Designing an antibody against alanyl-tRNA synthetase

The target is alanyl-tRNA synthetase from Granulicella aggregans, possibly a single domain of it, with this sequence: MTDTRLTFTSQVTDIRLESRSGLAARWQIALEHTLFTSASSTGTLLAIAPSGARLEVPVLGVVEEDGTVWHIVDKPLTDGTEVTGTLAEFLA

The starting antibody Fv, numbered sequentially along its heavy (H:) and light (L:) chains, is: VH: EVQLVESGGGLVQPGGSLRLSCAASGFTLSDYVIHWVRQAPGKGLEWVASILSSIGRTSYADSVKGRFTISADTSKNTAYLQMNSLRAEDTAVYYCARFQVVTFNSPGSADRDYWGQGTLVTVSS VL: DIQMTQSPSSLSASVGDRVTITCRASQSDEYLVVAWYQQKPGKAPKLLIYSDSNLQSGVPSRFSGSRSGTDFTLTISSLQPEDFATYYCQQISLFSLPTFGQGTKVELK

Co-folded model of the target and the binder:
Amino acid sequence: MTDTRLTFTSQVTDIRLESRSGLAARWQIALEHTLFTSASSTGTLLAIAPSGARLEVPVLGVVEEDGTVWHIVDKPLTDGTEVTGTLAEFLA
Amino acid sequence: EVQLVESGGGLVQPGGSLRLSCAASGFTLSDYVIHWVRQAPGKGLEWVASILSSIGRTSYADSVKGRFTISADTSKNTAYLQMNSLRAEDTAVYYCARFQVVTFNSPGSADRDYWGQGTLVTVSS
Amino acid sequence: DIQMTQSPSSLSASVGDRVTITCRASQSDEYLVVAWYQQKPGKAPKLLIYSDSNLQSGVPSRFSGSRSGTDFTLTISSLQPEDFATYYCQQISLFSLPTFGQGTKVELK
Repeated sequence: MTDTRLTFTSQVTDIRLESRSGLAARWQIALEHTLFTSASSTGTLLAIAPSGARLEVPVLGVVEEDGTVWHIVDKPLTDGTEVTGTLAEFLA
Repeated sequence: EVQLVESGGGLVQPGGSLRLSCAASGFTLSDYVIHWVRQAPGKGLEWVASILSSIGRTSYADSVKGRFTISADTSKNTAYLQMNSLRAEDTAVYYCARFQVVTFNSPGSADRDYWGQGTLVTVSS
Repeated sequence: DIQMTQSPSSLSASVGDRVTITCRASQSDEYLVVAWYQQKPGKAPKLLIYSDSNLQSGVPSRFSGSRSGTDFTLTISSLQPEDFATYYCQQISLFSLPTFGQGTKVELK
């Protein structure tokens, strides 16, 4: 299978709480720039620390508000966090 | 086979400079954070610096900030440590390493650590 | 930065003894784990335990790691002759530089 996904690097510029349901929470994060531009866009954000430790955060979708794309995630990523985004590919 | 090989150690006078190399093989260096760790004679391990060359991020221990610069040449799959304004307390064996990758919020992959053999830097009059 | 305070600095033990080495992190963090290394003279460190309690491939099962809050423990259940070495903890976190404990030298009694 030759599945090629788009990747990009960016930085978190803002975060807001979307909802909390029981122990689960949803957050929305803004990025300096993003390839997650369709309302149905999904994929992952990968944060890699100076230690080499990684945090992988699914992007569950996006919401555009006043020219800002907000990425729906289940883990908070604070302002200033550098990330690598990878878009999911939809299979027919 | 993954390997890291350090070179460039030697004897240097205080205030001098030295450049260490860490040649990587068996993996793409820019995909991983590469570290320098040093160990003074009879002493413990001290983390010195790291680089993630794919995004240009470098980080330094306070003891070396302003004097040491970590860099990489992706075409040579090699990381470097430029050491300036050397002091006697910089005397150590210098290792380059790729630590075992920890991924939070994901099932762990049990990748392993890799270390070079070390290169000795002696700062003495 | 997060400091790792390792104790004891040295210990003497006999083959067959249970050995316990402790590291304490100066701060707690959700995204912080500890690795444990063994080092013999003239050699690079060797990873024993990663992510607090996971045994690295090829490492004997007499080695184990555990965590309680900010306290991390390496245990050797029955010390063998090849286990006389120096041991280091290392913290790995998302928000701090990776630091090592001061080391524990395990010597033959």

Every structure and binding effect described here comes from computation, and none has been measured.

What does H:G108K, in CDR-H3, do to the starting baseline?

Prediction: Binding is essentially unchanged. H:Gly108 has no stable contact, and the lysine only grazes target Glu56, while H:Ser106 gains a hydrogen bond to that glutamate. Opposite charges in loose proximity seem to offer little, and the baseline stays.

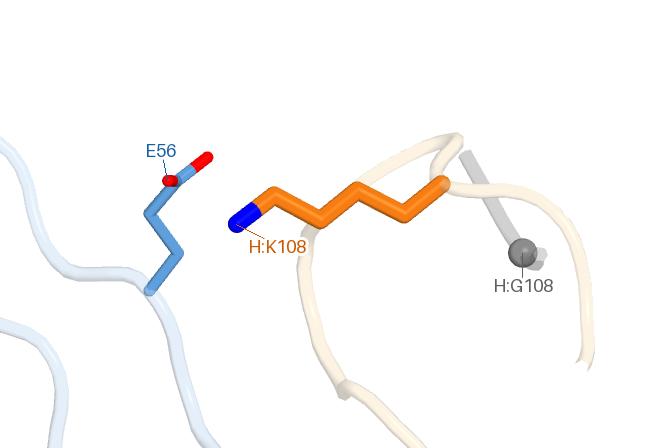
H:G108K near target Glu56, with the old binder overlaid on the new pose, the old side chain gray, the new one orange and target residues blue. Here and below, any dashes link polar atoms that lie close in one sampled model; the discussion ignores those that don't recur across predictions.

How does H:N105K in CDR-H3 fare together with L:S96A in CDR-L3?

Prediction: The effect is neutral, so neither is kept. H:Asn105 hydrogen-bonds to the backbone of target Glu56. Lysine gives up that bond, stays against Leu55 and reaches Lys75, perhaps an even trade. Either residue at L:96 merely brushes target Ser51.

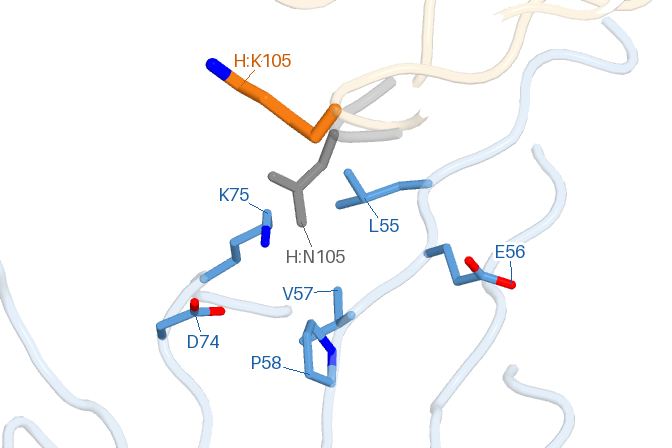
H:N105K with target Leu55, Glu56 and Lys75.

What follows from H:R57M in CDR-H2 with L:L94F in CDR-L3?

Prediction: Binding holds about level. H:Arg57 loses a salt bridge to target Glu82 and a hydrogen bond to the Ile48 backbone, and methionine lies against Ala49 and Pro50 instead. At L:94, the larger phenylalanine extends leucine's contact with target Leu55 to Ala47, Ile48, Ala49 and Arg54. More contact brings no net predicted gain, and the baseline stands.

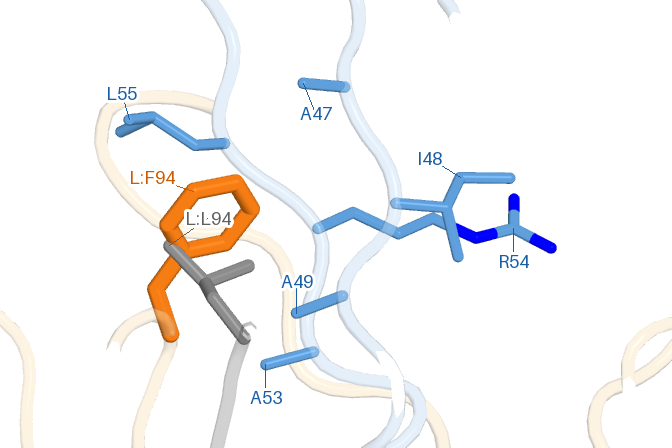
L:L94F among target Ala47, Ile48, Ala49, Arg54 and Leu55.

What about two CDR-H3 substitutions, H:V101P and H:S109T?

Prediction: There is no appreciable effect, and both are dropped. Proline loses the valine's packing against target Arg54, which suggests that this contact is dispensable. Position H:109 has no lasting hold on the target with either side chain.

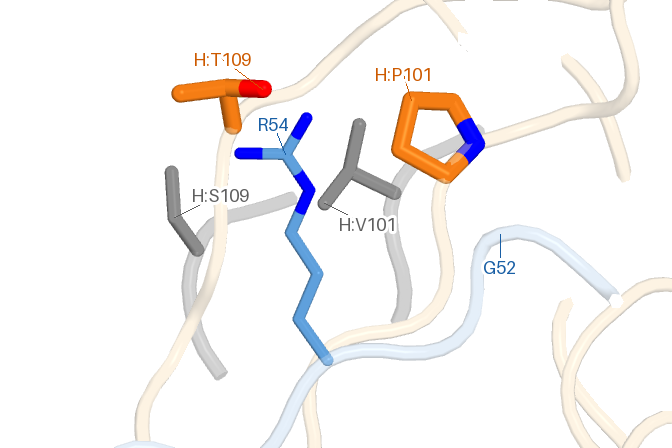
H:V101P and H:S109T with target Gly52 and Arg54.

Does H:R57S on its own make a difference?

Prediction: It is a comparable predicted binder and is not adopted. The short serine loses both of the arginine's links, to target Glu82 and Ile48, while H:Ser106 picks up a hydrogen bond to Glu56. The salt bridge looks expendable, possibly because water competes well for such charged groups.

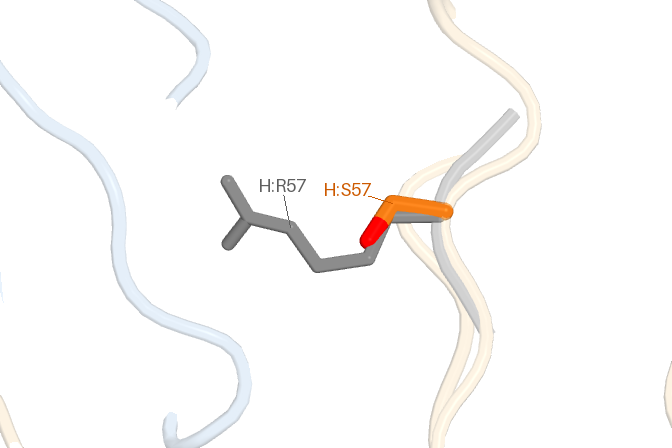
H:R57S, with the old binder overlaid on the new pose and no target residue near enough to draw.

How does a larger side chain do in H:V101L?

Prediction: Binding stays much the same, as does the baseline. Leucine rests on target Arg54 as valine does. H:Thr103 loses its packing on that arginine, while H:Val102 gains Ala53 and L:Leu94 gains Ala47, so the extra bulk seems only to redistribute contacts.

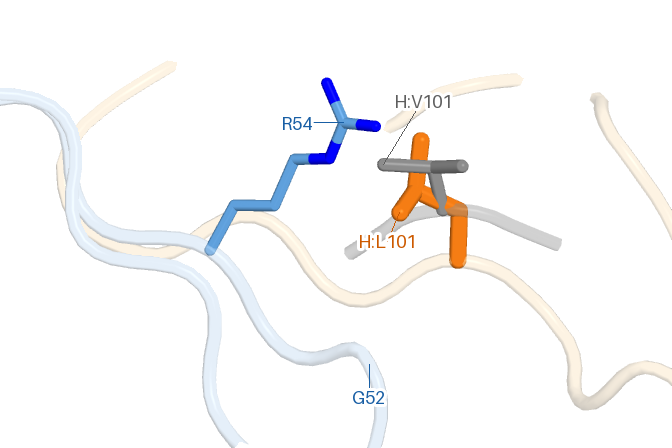
H:V101L beside target Gly52 and Arg54.

What comes of H:L52V in CDR-H2 with L:I92V in CDR-L3?

Prediction: The effect is negligible, and neither is retained. The smaller H:Val52 still reaches target Ile48, whereas L:Val92 only skims Ala53, where isoleucine packs. Both sites apparently tolerate the loss of a carbon.

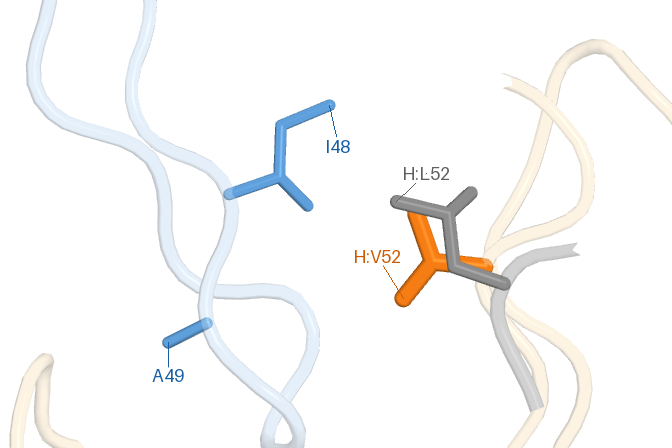
H:L52V with target Ile48 and Ala49.

What happens when H:V33H, in CDR-H1, accompanies H:R57S?

Prediction: This design is expected to be a stronger binder, and it becomes the baseline. H:Val33 simply packs against target Gly52. Histidine keeps that contact and adds a hydrogen bond to the backbone of Ala49, bridging the strands on either side of the Pro50–Ser51 turn. H:Ser57 now touches target Glu82, and L:Ser93 loses its backbone hydrogen bond to Ser51. Since H:R57S alone is neutral, the histidine is the likely source of the gain, its ring supplying both a flat surface and a polar nitrogen.

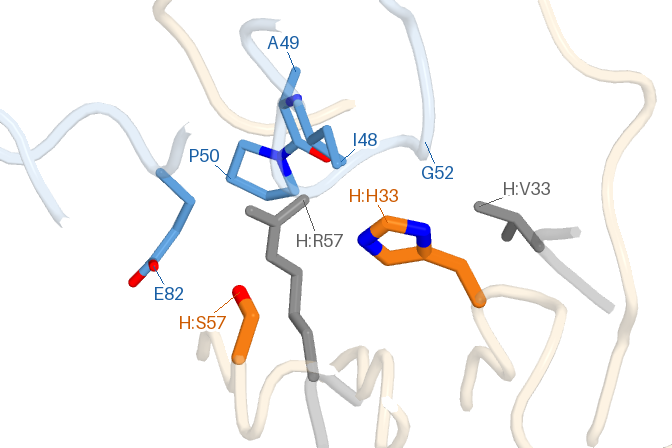
H:V33H and H:R57S with target Ile48, Ala49, Pro50, Gly52 and Glu82.

How does this baseline respond to H:T103D in CDR-H3?

Prediction: The substitution is predicted to improve binding and is carried forward. H:Thr103 hardly reaches target Arg54 in this baseline, whereas aspartate packs against it. H:Phe104 also gains contact with Leu55, although L:Ile92 loses Ser51. A negative charge beside the arginine plausibly helps, even though the model shows no salt bridge.

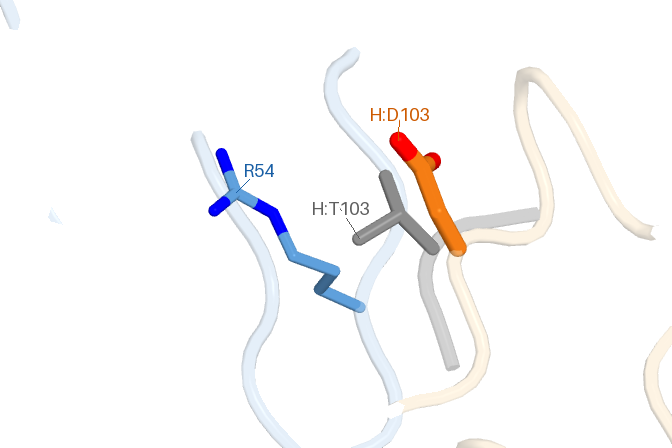
H:T103D beside target Arg54.

What is the effect of H:H33W with H:S50M in CDR-H2?

Prediction: The predicted effect is negative, and both are discarded. Tryptophan covers target Ile48 and Gly52 but lacks the histidine's hydrogen bond to Ala49. Methionine touches Pro50 but cannot reproduce the serine's bond to its backbone. H:His35 also loses its bond and packing with target Ser51. Bulkier residues probably disrupt the polar grip on the turn, though their individual shares are unknown.

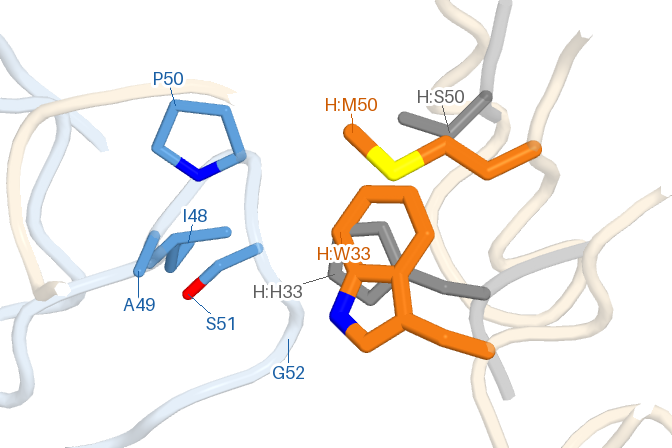
H:H33W and H:S50M around target Ile48 through Gly52.

How do L:S93V and L:L94V work out in CDR-L3?

Prediction: The result is a poorer predicted binder, so the baseline remains. L:Leu94 spans target Ala47, Arg54 and Leu55, but the shorter valine holds only Leu55. Position L:93 is marginal before and after, and H:Asp103 slips off Arg54. Lost nonpolar reach at L:94 is a reasonable explanation, although the pair is not separated.

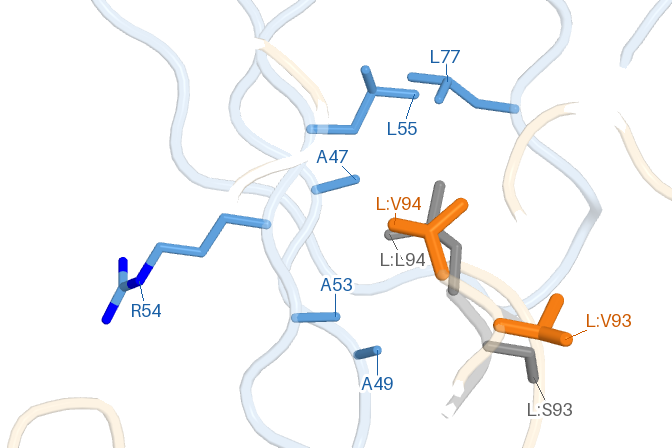
L:S93V and L:L94V with target Ala47, Ala49, Ala53, Arg54 and Leu55.

What do H:D103R and L:L94W do together?

Prediction: Predicted binding is much weaker, and neither is kept. The model cannot place this antibody reliably, so its new contacts cannot be read. Arginine would put a positive charge where aspartate meets target Arg54, and tryptophan may be too large for the leucine's place on Ala47, Arg54 and Leu55. Either or both could be responsible.

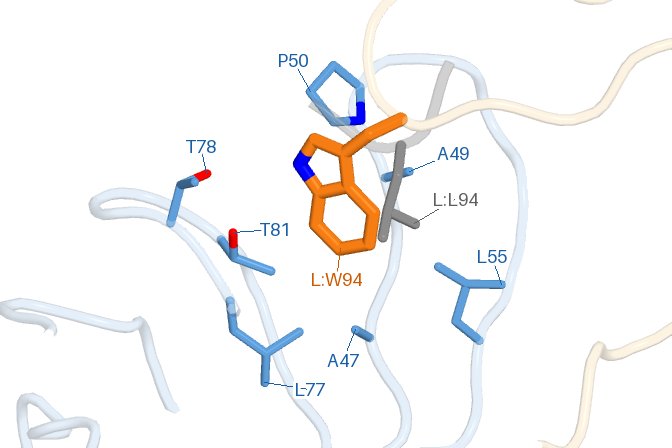
L:L94W with target Ala47, Ala49, Pro50, Leu55, Leu77, Thr78 and Thr81.

How does H:N105K fare on this baseline, paired with L:L97M in CDR-L3?

Prediction: The pair is predicted to impair binding and is set aside. Lysine replaces the asparagine's hydrogen bond to the backbone of target Glu56 with a salt bridge to its side chain. Methionine only grazes Pro50, on which L:Leu97 packs. H:N105K is tolerated in an earlier pairing, which hints at the lost proline contact as the cause, but the baselines differ.

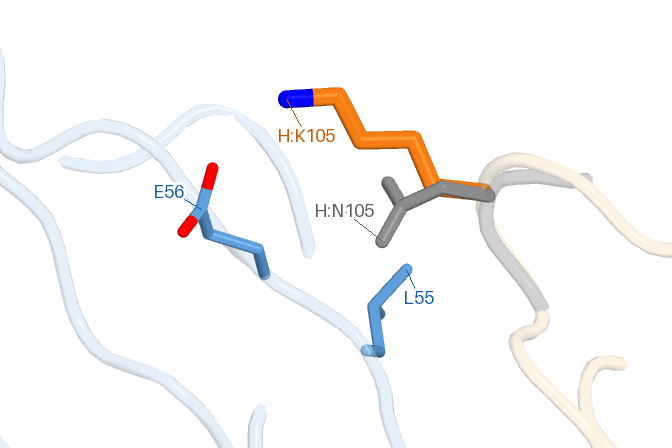
H:N105K with target Leu55 and Glu56.

What results from H:F99L in CDR-H3 with L:E30I in CDR-L1?

Prediction: Predicted binding is stronger, and this design is the new baseline. L:Glu30 has no stable contact, whereas isoleucine packs on target Pro76. Its neighbor L:Tyr31 also settles against that proline and hydrogen-bonds to its backbone. H:Leu99 gives up the phenylalanine's faint contact with Ser51, and H:Ile55 leaves target Thr9. A nonpolar side chain suits the proline ring, so this added foothold may explain the gain, though neither substitution is tested alone.

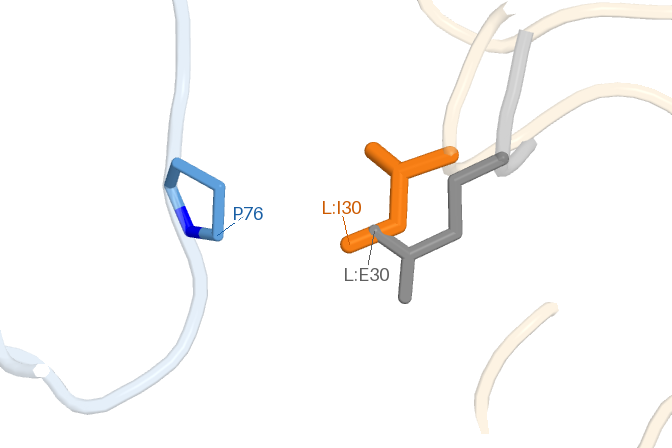
L:E30I with target Pro76.

Does a small polar residue matter in H:V101S?

Prediction: Binding is about the same, and valine stays. By now H:Val101 only brushes target Gly52 and Arg54, and serine brushes just Gly52. As with proline and leucine, this position appears indifferent.

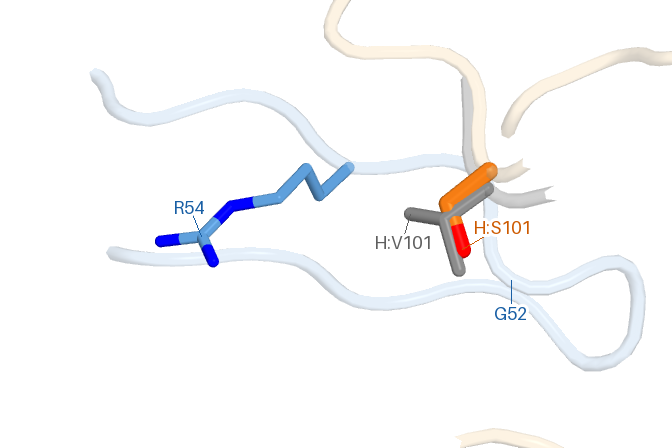
H:V101S near target Gly52 and Arg54.

What does H:S106T change in CDR-H3?

Prediction: The effect is neutral, leaving the baseline in place. Neither residue engages the target steadily, so the added methyl group presumably has nothing to pack against.

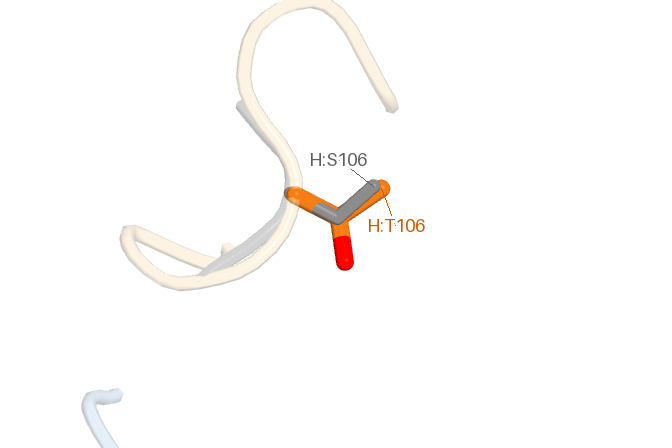
H:S106T, with no target residue near enough to draw.

And how does H:I55L fare in CDR-H2?

Prediction: It is expected to be a similar binder and is not taken up. H:Ile55 has no persistent contact here, and leucine just reaches target Ile48, apparently too lightly to matter.

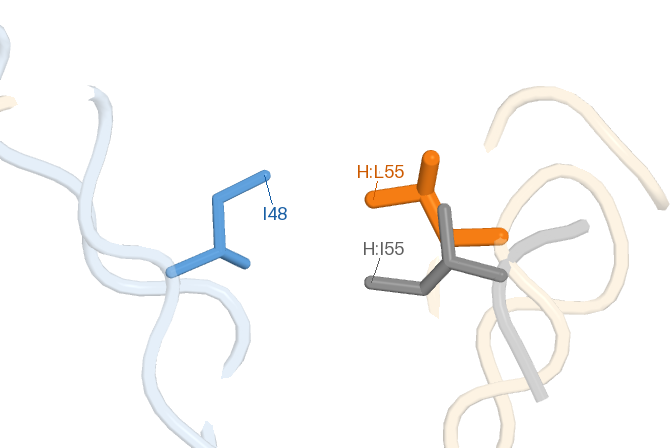
H:I55L near target Ile48.

The best design carries H:V33H, H:R57S, H:F99L, H:T103D and L:E30I. It is expected to be a far stronger binder than the start, and its interface is modelled with confidence. Its sequence is: VH: EVQLVESGGGLVQPGGSLRLSCAASGFTLSDYHIHWVRQAPGKGLEWVASILSSIGSTSYADSVKGRFTISADTSKNTAYLQMNSLRAEDTAVYYCARLQVVDFNSPGSADRDYWGQGTLVTVSS VL: DIQMTQSPSSLSASVGDRVTITCRASQSDIYLVVAWYQQKPGKAPKLLIYSDSNLQSGVPSRFSGSRSGTDFTLTISSLQPEDFATYYCQQISLFSLPTFGQGTKVELK

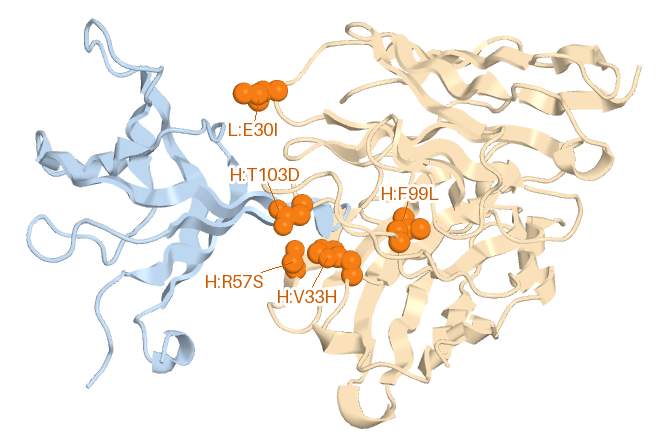
The final complex, with the target pale blue, the binder pale orange and the side chains that differ from the start as orange spheres.

The predictions favor a binder that grips the target's backbone around the Pro50–Ser51 turn with compact polar side chains. H:His33, H:Ser50 and H:His35 hydrogen-bond to Ala49, Pro50 and Ser51 respectively, with H:Trp47, L:Leu97 and L:Pro98 packing around the turn. Along the following strand, H:Val102 and H:Phe104 pair backbone to backbone with target Arg54, and H:Asn105 bonds to the Glu56 backbone. An acidic residue at H:103, beside Arg54, is the one gain isolated by a single substitution.

Elsewhere the favored side chains are nonpolar or aromatic: leucine at L:94 over target Ala47 and Leu55, isoleucine and tyrosine at L:30 and L:31 against Pro76, and phenylalanine at L:95 on Leu77, Thr78 and Thr81.

The predictions argue against bulk at H:33 and H:50, arginine at H:103 with tryptophan at L:94, valines at L:93 and L:94, and lysine at H:105 with methionine at L:97, each tested only as a pair. They show little value in the salt bridge to target Glu82, or in the variations tried at H:55, H:101, H:106 and H:108.